# Designing an antibody Fv against MraZ

The target was the transcriptional regulator MraZ from a Nitrospinota bacterium.

Target sequence: MLFGSYPASIDEKGRVHIPSVLAKQVGDNETVMVADWGQCIAAFPPASFEEMGKRLHEQSRSKEHRERVHRIVSSFYPSTIKGGKLLIPQDLRAKKKLNKTVNVVGMLEHIEIWSHDDWRKKDSERGVRDIRDDLNELGIL

Starting Fv, with each chain numbered sequentially: VH: QVQLKQSDAELVKPGASVKISCKASGYKSYLQPAHWVKQKPEQGLDWIGYIFPALDIAKYNEKFKDKVTLTADKSSSTASMHLNSLTSEDSAVYFCKRQLDDNTYWGQGTTLTVSS VL: DILMTQSHKFMSTSVGDRVSITCKASQDVDYRFAWYQQKPGRSPKVLIYSISYRHTGVPDRFTGSGSGTDFTLTISNVQSEDLTDYFCQQSESLPETFGVGTKLELK

This is the structural model for those sequences.
Amino acid sequence: MLFGSYPASIDEKGRVHIPSVLAKQVGDNETVMVADWGQCIAAFPPASFEEMGKRLHEQSRSKEHRERVHRIVSSFYPSTIKGGKLLIPQDLRAKKKLNKTVNVVGMLEHIEIWSHDDWRKKDSERGVRDIRDDLNELGIL
Amino acid sequence: QVQLKQSDAELVKPGASVKISCKASGYKSYLQPAHWVKQKPEQGLDWIGYIFPALDIAKYNEKFKDKVTLTADKSSSTASMHLNSLTSEDSAVYFCKRQLDDNTYWGQGTTLTVSS
Amino acid sequence: DILMTQSHKFMSTSVGDRVSITCKASQDVDYRFAWYQQKPGRSPKVLIYSISYRHTGVPDRFTGSGSGTDFTLTISNVQSEDLTDYFCQQSESLPETFGVGTKLELK
Repeated sequence: MLFGSYPASIDEKGRVHIPSVLAKQVGDNETVMVADWGQCIAAFPPASFEEMGKRLHEQSRSKEHRERVHRIVSSFYPSTIKGGKLLIPQDLRAKKKLNKTVNVVGMLEHIEIWSHDDWRKKDSERGVRDIRDDLNELGIL
Repeated sequence: QVQLKQSDAELVKPGASVKISCKASGYKSYLQPAHWVKQKPEQGLDWIGYIFPALDIAKYNEKFKDKVTLTADKSSSTASMHLNSLTSEDSAVYFCKRQLDDNTYWGQGTTLTVSS
Repeated sequence: DILMTQSHKFMSTSVGDRVSITCKASQDVDYRFAWYQQKPGRSPKVLIYSISYRHTGVPDRFTGSGSGTDFTLTISNVQSEDLTDYFCQQSESLPETFGVGTKLELK
């Protein structure tokens, strides 16, 4: 499982240096599926993406479903992790205004890539909440 | 180093069936859709459909749904297009294409000739 | 189906000129729009994707612009190797559709 939040850099070619602790779990030369994820960009390792595909395949077959499937399929960009670096597609870098500094976040089964500014805003909004309370509310503690 | 290699040109008789293959090398192809495109002389390009092996999904242009079946073999990194009940209207060049790392790769094309 | 219309099937130009090839979609295609170049007997080659981004290895003289339904491929300082066919494509809606093409010819 993927954990933690790590400052990282993105170069002028759009490659993000994935922290080694996360990159080792995904695997070098591995293809991941990258998508617009609202306020961030998500990167799904193969196993996580295939699990999403099983859920998608189980849905009913309507005309609306076919259009939805196309929107989903066309929203994912395959990118390869090479030398611990992941290319973020040009379209997504422009849309999320990624430059120089990003935060790479492990989200159990996928990675999120946040612009520095958006991560700071997100982090400041959550600063006082005790994770022990969250775990209690979920019935885990 | 990413390459898409299609099967050789085919000369076939009307009513027959044919399989056109597209083998990917240099990467794991099951995580990308393989798209198929038809091109006839003096006509534009027609999108046939795609197969996405990792999702076990195939989508077809309605005009080809009764003509074409798309399959993929993850172990050999090969996508295949099966055309049935061939007529002279099926004579064309057929291309596969895939995307990786912000690049689009096209196969070299496979010429199908259906001799009436 | 979304109809992709290229208003000129043929355009004449000279080496060194600036030329613009246009494409109109019958519906809004958002950013899912591309330009292709095709030489006789060869596979199509992506020049521009997502309206304005040059594909790897495409010279700077090729630029894409537009939005929604109206798109333009501009070739500055036309070279002799540019005298070939150009197609637009949308991938916003299935079936994906192509323009019929514009052939760029020597004047």

All structures and effects on binding here were computed predictions, not measurements.

## 1. Light R32K

The bottom line on light R32K was improved predicted binding. In CDR-L1, arginine had rested against the target's helical S74, whereas lysine donated a hydrogen bond to that residue's backbone. The swap kept the positive charge, and the smaller tip may have reached the carbonyl more easily. This variant became the running best.

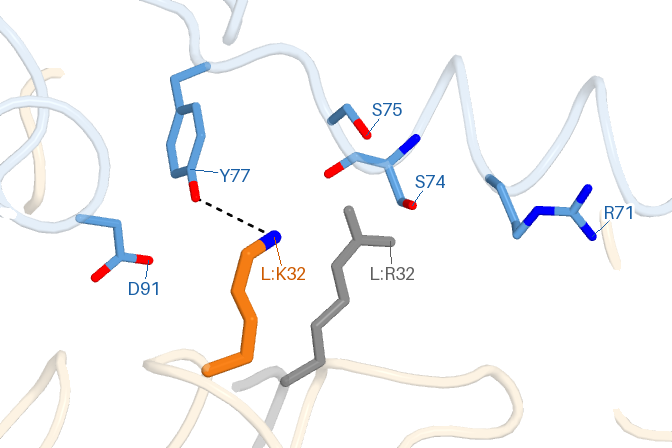
Light R32K near target S74 and Y77, with the old side chain gray, the new one orange and target residues blue. Throughout, dashed lines are the polar contacts of just the one model drawn; the text goes by what most predictions agree on, which may be fewer bonds.

## 2. Heavy D102I

Heavy D102I left the binder's predicted hold on the target looser than the running best's. The CDR-H3 aspartate had lain against target L87 and P89 while hydrogen-bonding to the backbone of Q90. Isoleucine kept the nonpolar contacts and gained a backbone bond with target P78, but its hydrocarbon side chain could not bond to Q90. That loss may have outweighed the gains, and the aspartate stayed.

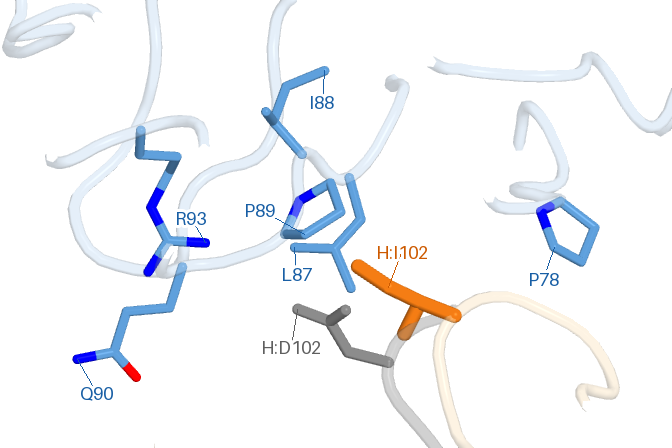
Heavy D102I among target P78, L87, P89 and Q90.

## 3. Heavy D101A + light Y53W

Heavy D101A + light Y53W probably impaired binding, according to the prediction. Heavy D101 had fastened CDR-H3 to a target strand through a backbone pairing with P78 and hydrogen bonds to both the backbone and side chain of T80. Alanine only touched target L87. In CDR-L2, tryptophan reached target A94 and still lay against Q90, but lacked the tyrosine's hydrogen bond to it. Either swap could have been responsible, and neither was kept.

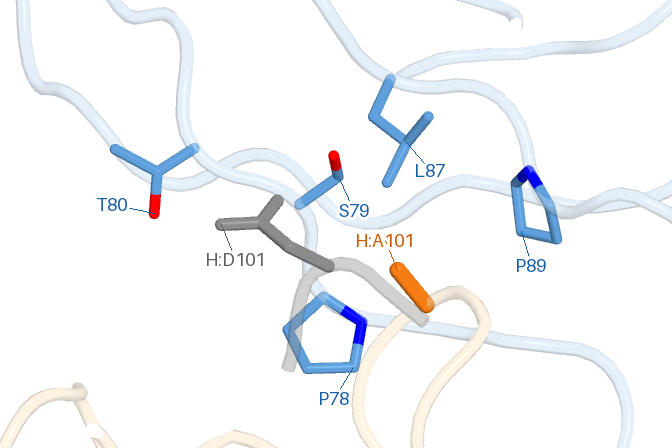
Heavy D101A beside target P78, S79, T80 and L87.

## 4. Heavy D101Y

Introducing heavy D101Y decreased the binder's predicted affinity. Tyrosine settled against target L87 and P89, giving up the aspartate's bonds to P78 and T80 and its contact with S79. A strand's exposed polar groups need precisely placed partners, so a bulky ring was apparently a poor substitute for a short hydrogen-bond acceptor. The running best stood.

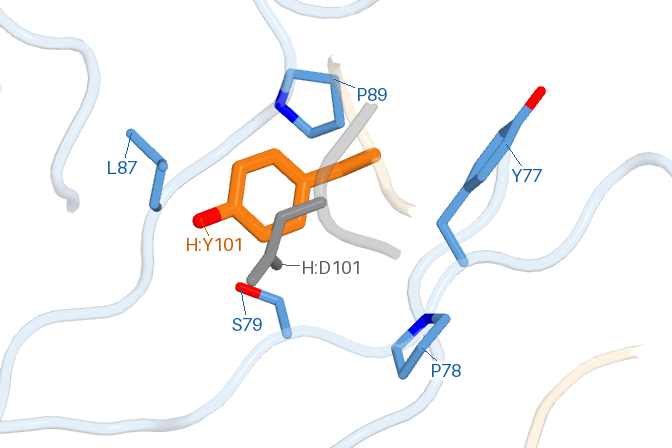
Heavy D101Y near target P78, L87 and P89, with the old binder overlaid on the new pose.

## 5. Heavy Y50Q

In the heavy Y50Q variant, predicted recognition of the target was far poorer than in the running best. The CDR-H2 tyrosine had done two jobs on one target helix, hydrogen-bonding to H70 and covering V73. Glutamine did neither and bonded to target S74 instead, while nearby heavy I57 lost contact with target L56 and S60. The site seemed to need the ring's reach and nonpolar face, so tyrosine remained.

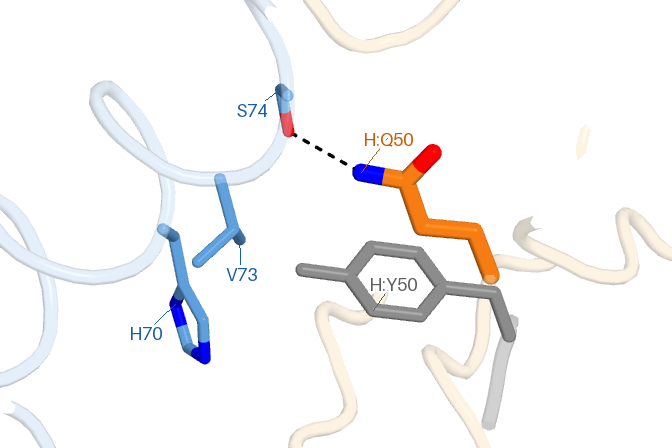
Heavy Y50Q facing target H70, V73 and S74.

## 6. Light S50D

The light S50D variant was predicted to bind the target much worse. The CDR-L2 serine had hydrogen-bonded to target D91. Aspartate found a bond to target Y77, but put its negative charge close to that of D91, and light Y53 lost its bond to target Q90. Repulsion between the two carboxylates was the likely cause, and the swap was dropped.

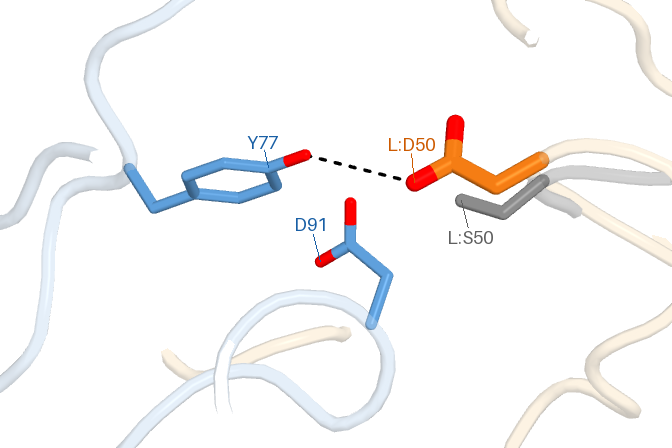
Light S50D beside target Y77 and D91, with the old binder overlaid on the new pose.

## 7. Heavy L100Y

For heavy L100Y, the computed bottom line was much poorer binding. Leucine in CDR-H3 had sat against target P78. Tyrosine kept that contact and added a hydrogen bond to target T80, but its neighbor, heavy D101, lost both of its own bonds to T80. The larger residue appeared to displace a better partner, which showed why a new bond had to be weighed against those it disturbed. Leucine was retained.

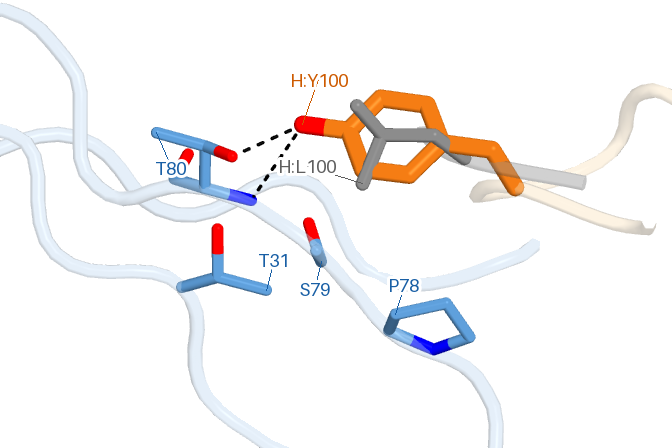
Heavy L100Y near target P78, S79 and T80.

## 8. Heavy Y30D + heavy I57S

Heavy Y30D + heavy I57S left the modelled grip on the target far looser. In CDR-H1, a tyrosine that had only grazed target P46 and E50 became an acid close to the negative E50. In CDR-H2, an isoleucine lying against target L56, H57 and S60 became a serine that just brushed V69. Two bonds involving the binder's backbone and target H57 also vanished. Repulsion and lost nonpolar contact were both plausible causes, but could not be separated. Both swaps were discarded.

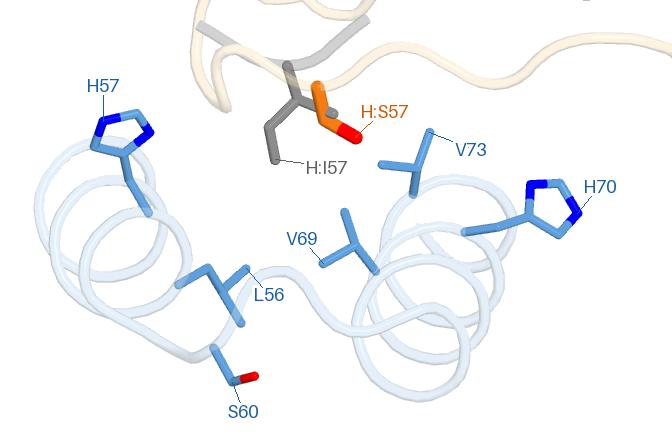
Heavy I57S near target L56, H57, S60 and V69.

## 9. Light Y31A

Light Y31A probably made no difference to predicted binding. The CDR-L1 tyrosine had leaned on D91 and A94 of a target helix, and alanine made no lasting contact. Light Y49 and Y53 picked up contacts with target Q90 and D91, respectively, although Y53 lost its hydrogen bond to Q90. Either the removed ring had contributed little or these neighbors compensated. The running best kept its tyrosine.

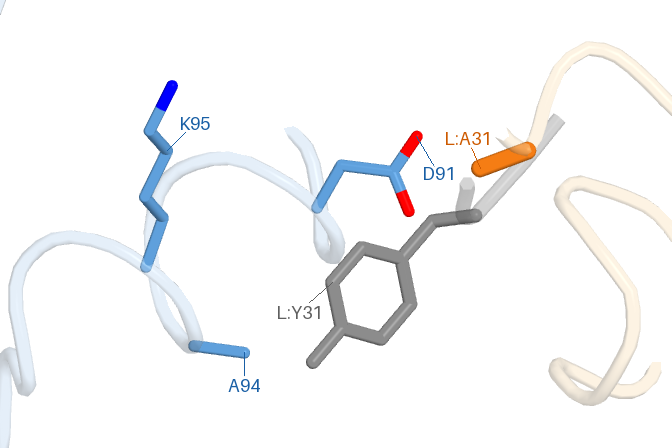
Light Y31A opposite target D91, A94 and K95.

## 10. Heavy L55W

Introducing heavy L55W increased the computed affinity for the target. The CDR-H2 leucine had touched target F49, G53 and V73. Tryptophan kept these and reached M52, L56, V69 and I72, spanning a largely hydrophobic surface formed by target helices. It also hydrogen-bonded to the backbone of target F49, while heavy I57 and A58 gained contacts with target H70. A broad indole carrying its own donor seemed to fill this site more completely than leucine. The variant, which also carried light R32K, became the running best.

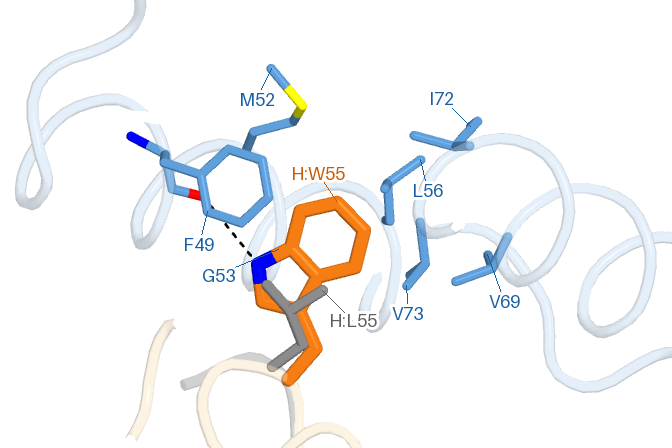
Heavy L55W among target F49, M52, G53, L56, V69, I72 and V73.

## 11. Heavy F52W

In the heavy F52W variant, modelled recognition was poorer than in the running best. Like the CDR-H2 phenylalanine, tryptophan contacted target F49 and V73, and it added M33. However, heavy W55 lost its hydrogen bond to target F49, and heavy Y50 lost contact with target V73. A second indole probably crowded residues already using the same surface, and it was not kept.

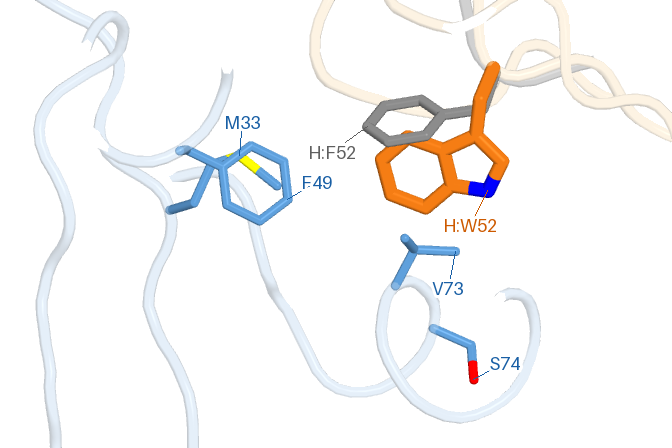
Heavy F52W against target M33, F49 and V73.

## 12. Heavy L31T

The heavy L31T variant was expected to bind about as well as the running best. The CDR-H1 leucine had rested on target T31 and P46, whereas threonine only skimmed target T31 and E50. Heavy Y30 lost its hold on target E50, but heavy K28 gained contacts with target D28, N29 and E30. The loop seemed able to trade one set of contacts for another. Leucine stayed in place.

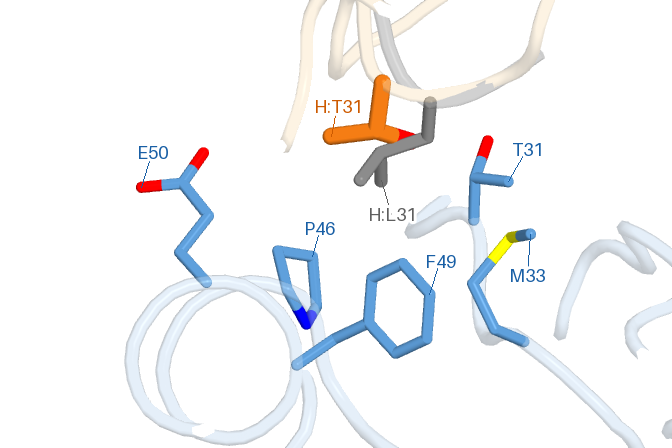
Heavy L31T near target T31, P46 and E50.

## 13. Heavy Q32T + heavy F52L

The bottom line on heavy Q32T + heavy F52L was stronger predicted binding. Threonine in CDR-H1 touched target P78 as glutamine had, and leucine in CDR-H2 touched target F49 and V73 as phenylalanine had. The unchanged contacts did not explain the gain. Smaller side chains may have fitted more comfortably, but neither swap was tested alone, so neither could take the credit. Both were carried into the new running best.

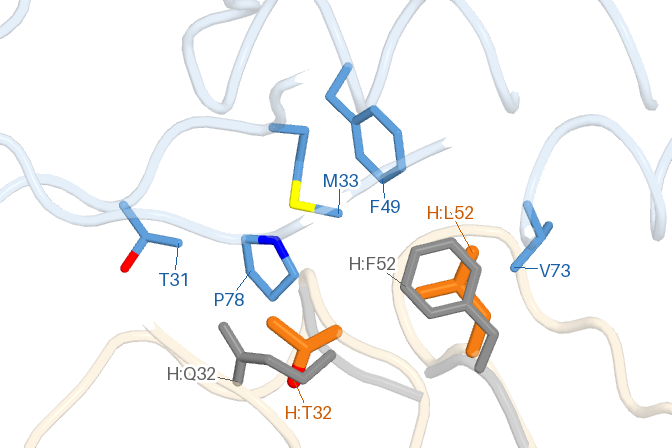
Heavy Q32T + heavy F52L near target F49, V73 and P78.

## 14. Light Y53L

Light Y53L left the computed hold on the target looser. The CDR-L2 tyrosine had both lain against target Q90 and hydrogen-bonded to it. Leucine touched target Q90 and D91 without bonding, and light D30 lost its salt bridge to target K95. A purely nonpolar side chain may have suited this polar patch poorly. The missing Q90 bond was unlikely to be the whole reason, since the light Y31A variant had lost it without apparent cost. Tyrosine was retained.

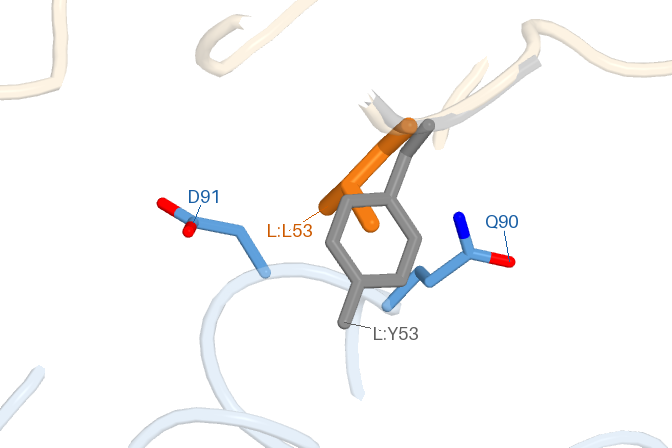
Light Y53L beside target Q90 and D91, with the old binder overlaid on the new pose.

## 15. Heavy D101L + heavy D102A

By prediction, heavy D101L + heavy D102A probably impaired binding severely. Leucine preserved the backbone pairing with target P78 and touched S79, L87 and P89, but made neither bond to T80. Alanine touched target Y77, abandoning the aspartate's contacts with L87 and P89 and its bond to the Q90 backbone. CDR-H3 had thus lost two polar anchors, which plausibly explained the large drop, though each one's share was unknown. The running best was unchanged.

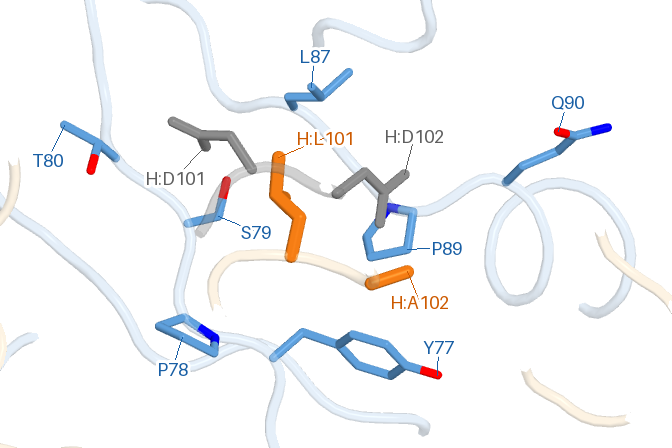
Heavy D101L + heavy D102A near target Y77, P78, T80, L87, P89 and Q90.

## 16. Heavy Y30H

Introducing heavy Y30H left the predicted affinity about the same. Tyrosine in CDR-H1 had touched target E50 and hydrogen-bonded to it. Histidine kept the bond, while heavy L31 took up contact with that glutamate. Either ring could apparently serve as a donor here, and the running best kept tyrosine.

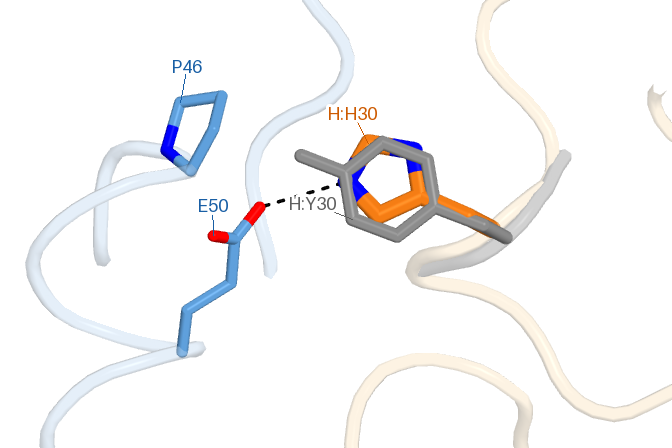
Heavy Y30H beside target P46 and E50.

## 17. Heavy D101G

In the heavy D101G variant, computed recognition of the target was poorer than in the running best. Glycine retained the backbone pairing with target P78, but lost the contact with S79 and both bonds to T80. It may also have made the loop more flexible. Every replacement at this position had lost the T80 bonds, suggesting that they mattered whatever the substitute's size. Aspartate stayed.

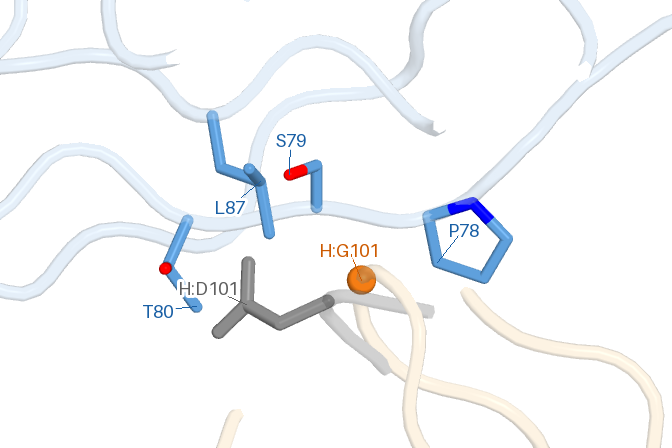
Heavy D101G near target P78, S79 and T80.

## The final design and what the target wanted

The best design overall came from variant 13 and carried light R32K + heavy L55W + heavy Q32T + heavy F52L. It was predicted to bind far better than the starting Fv, with a confidently modelled interface.

Final sequence: VH: QVQLKQSDAELVKPGASVKISCKASGYKSYLTPAHWVKQKPEQGLDWIGYILPAWDIAKYNEKFKDKVTLTADKSSSTASMHLNSLTSEDSAVYFCKRQLDDNTYWGQGTTLTVSS VL: DILMTQSHKFMSTSVGDRVSITCKASQDVDYKFAWYQQKPGRSPKVLIYSISYRHTGVPDRFTGSGSGTDFTLTISNVQSEDLTDYFCQQSESLPETFGVGTKLELK

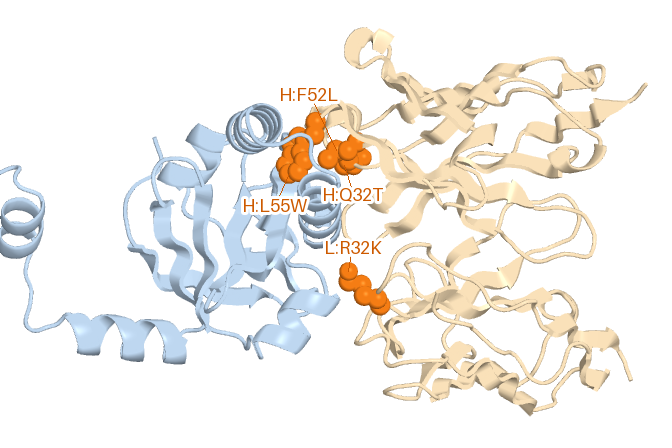
The final complex, with the target pale blue, the binder pale orange and side chains that differ from the start as orange spheres.

On the target's hydrophobic helical surface around F49 and V73, the predictions favored a large indole at heavy 55 and a tyrosine at heavy 50 that also bonded to target H70. Beside them, they favored leucine at heavy 52, though only as tested with threonine at heavy 32. Heavy I57 also contacted this region, but its value was never isolated.

Along the target's P78 to T80 strand and near Q90, the predictions favored short hydrogen-bond acceptors, heavy D101 and D102, with leucine at heavy 100. On the light chain, they favored serine at 50 facing target D91, tyrosine at 53 against target Q90, and lysine at 32. That lysine finally rested on target Y77, so its early bond to S74 was not a fixed feature. Light 31, heavy 30 and heavy 31 each tolerated a substitution.

The predictions argued against placing an acid beside target D91, and possibly E50, and against trading the CDR-H3 hydrogen bonds for nonpolar contact. They also disfavored extra bulk at heavy 52 or 100, where it appeared to dislodge a neighbor's bonds.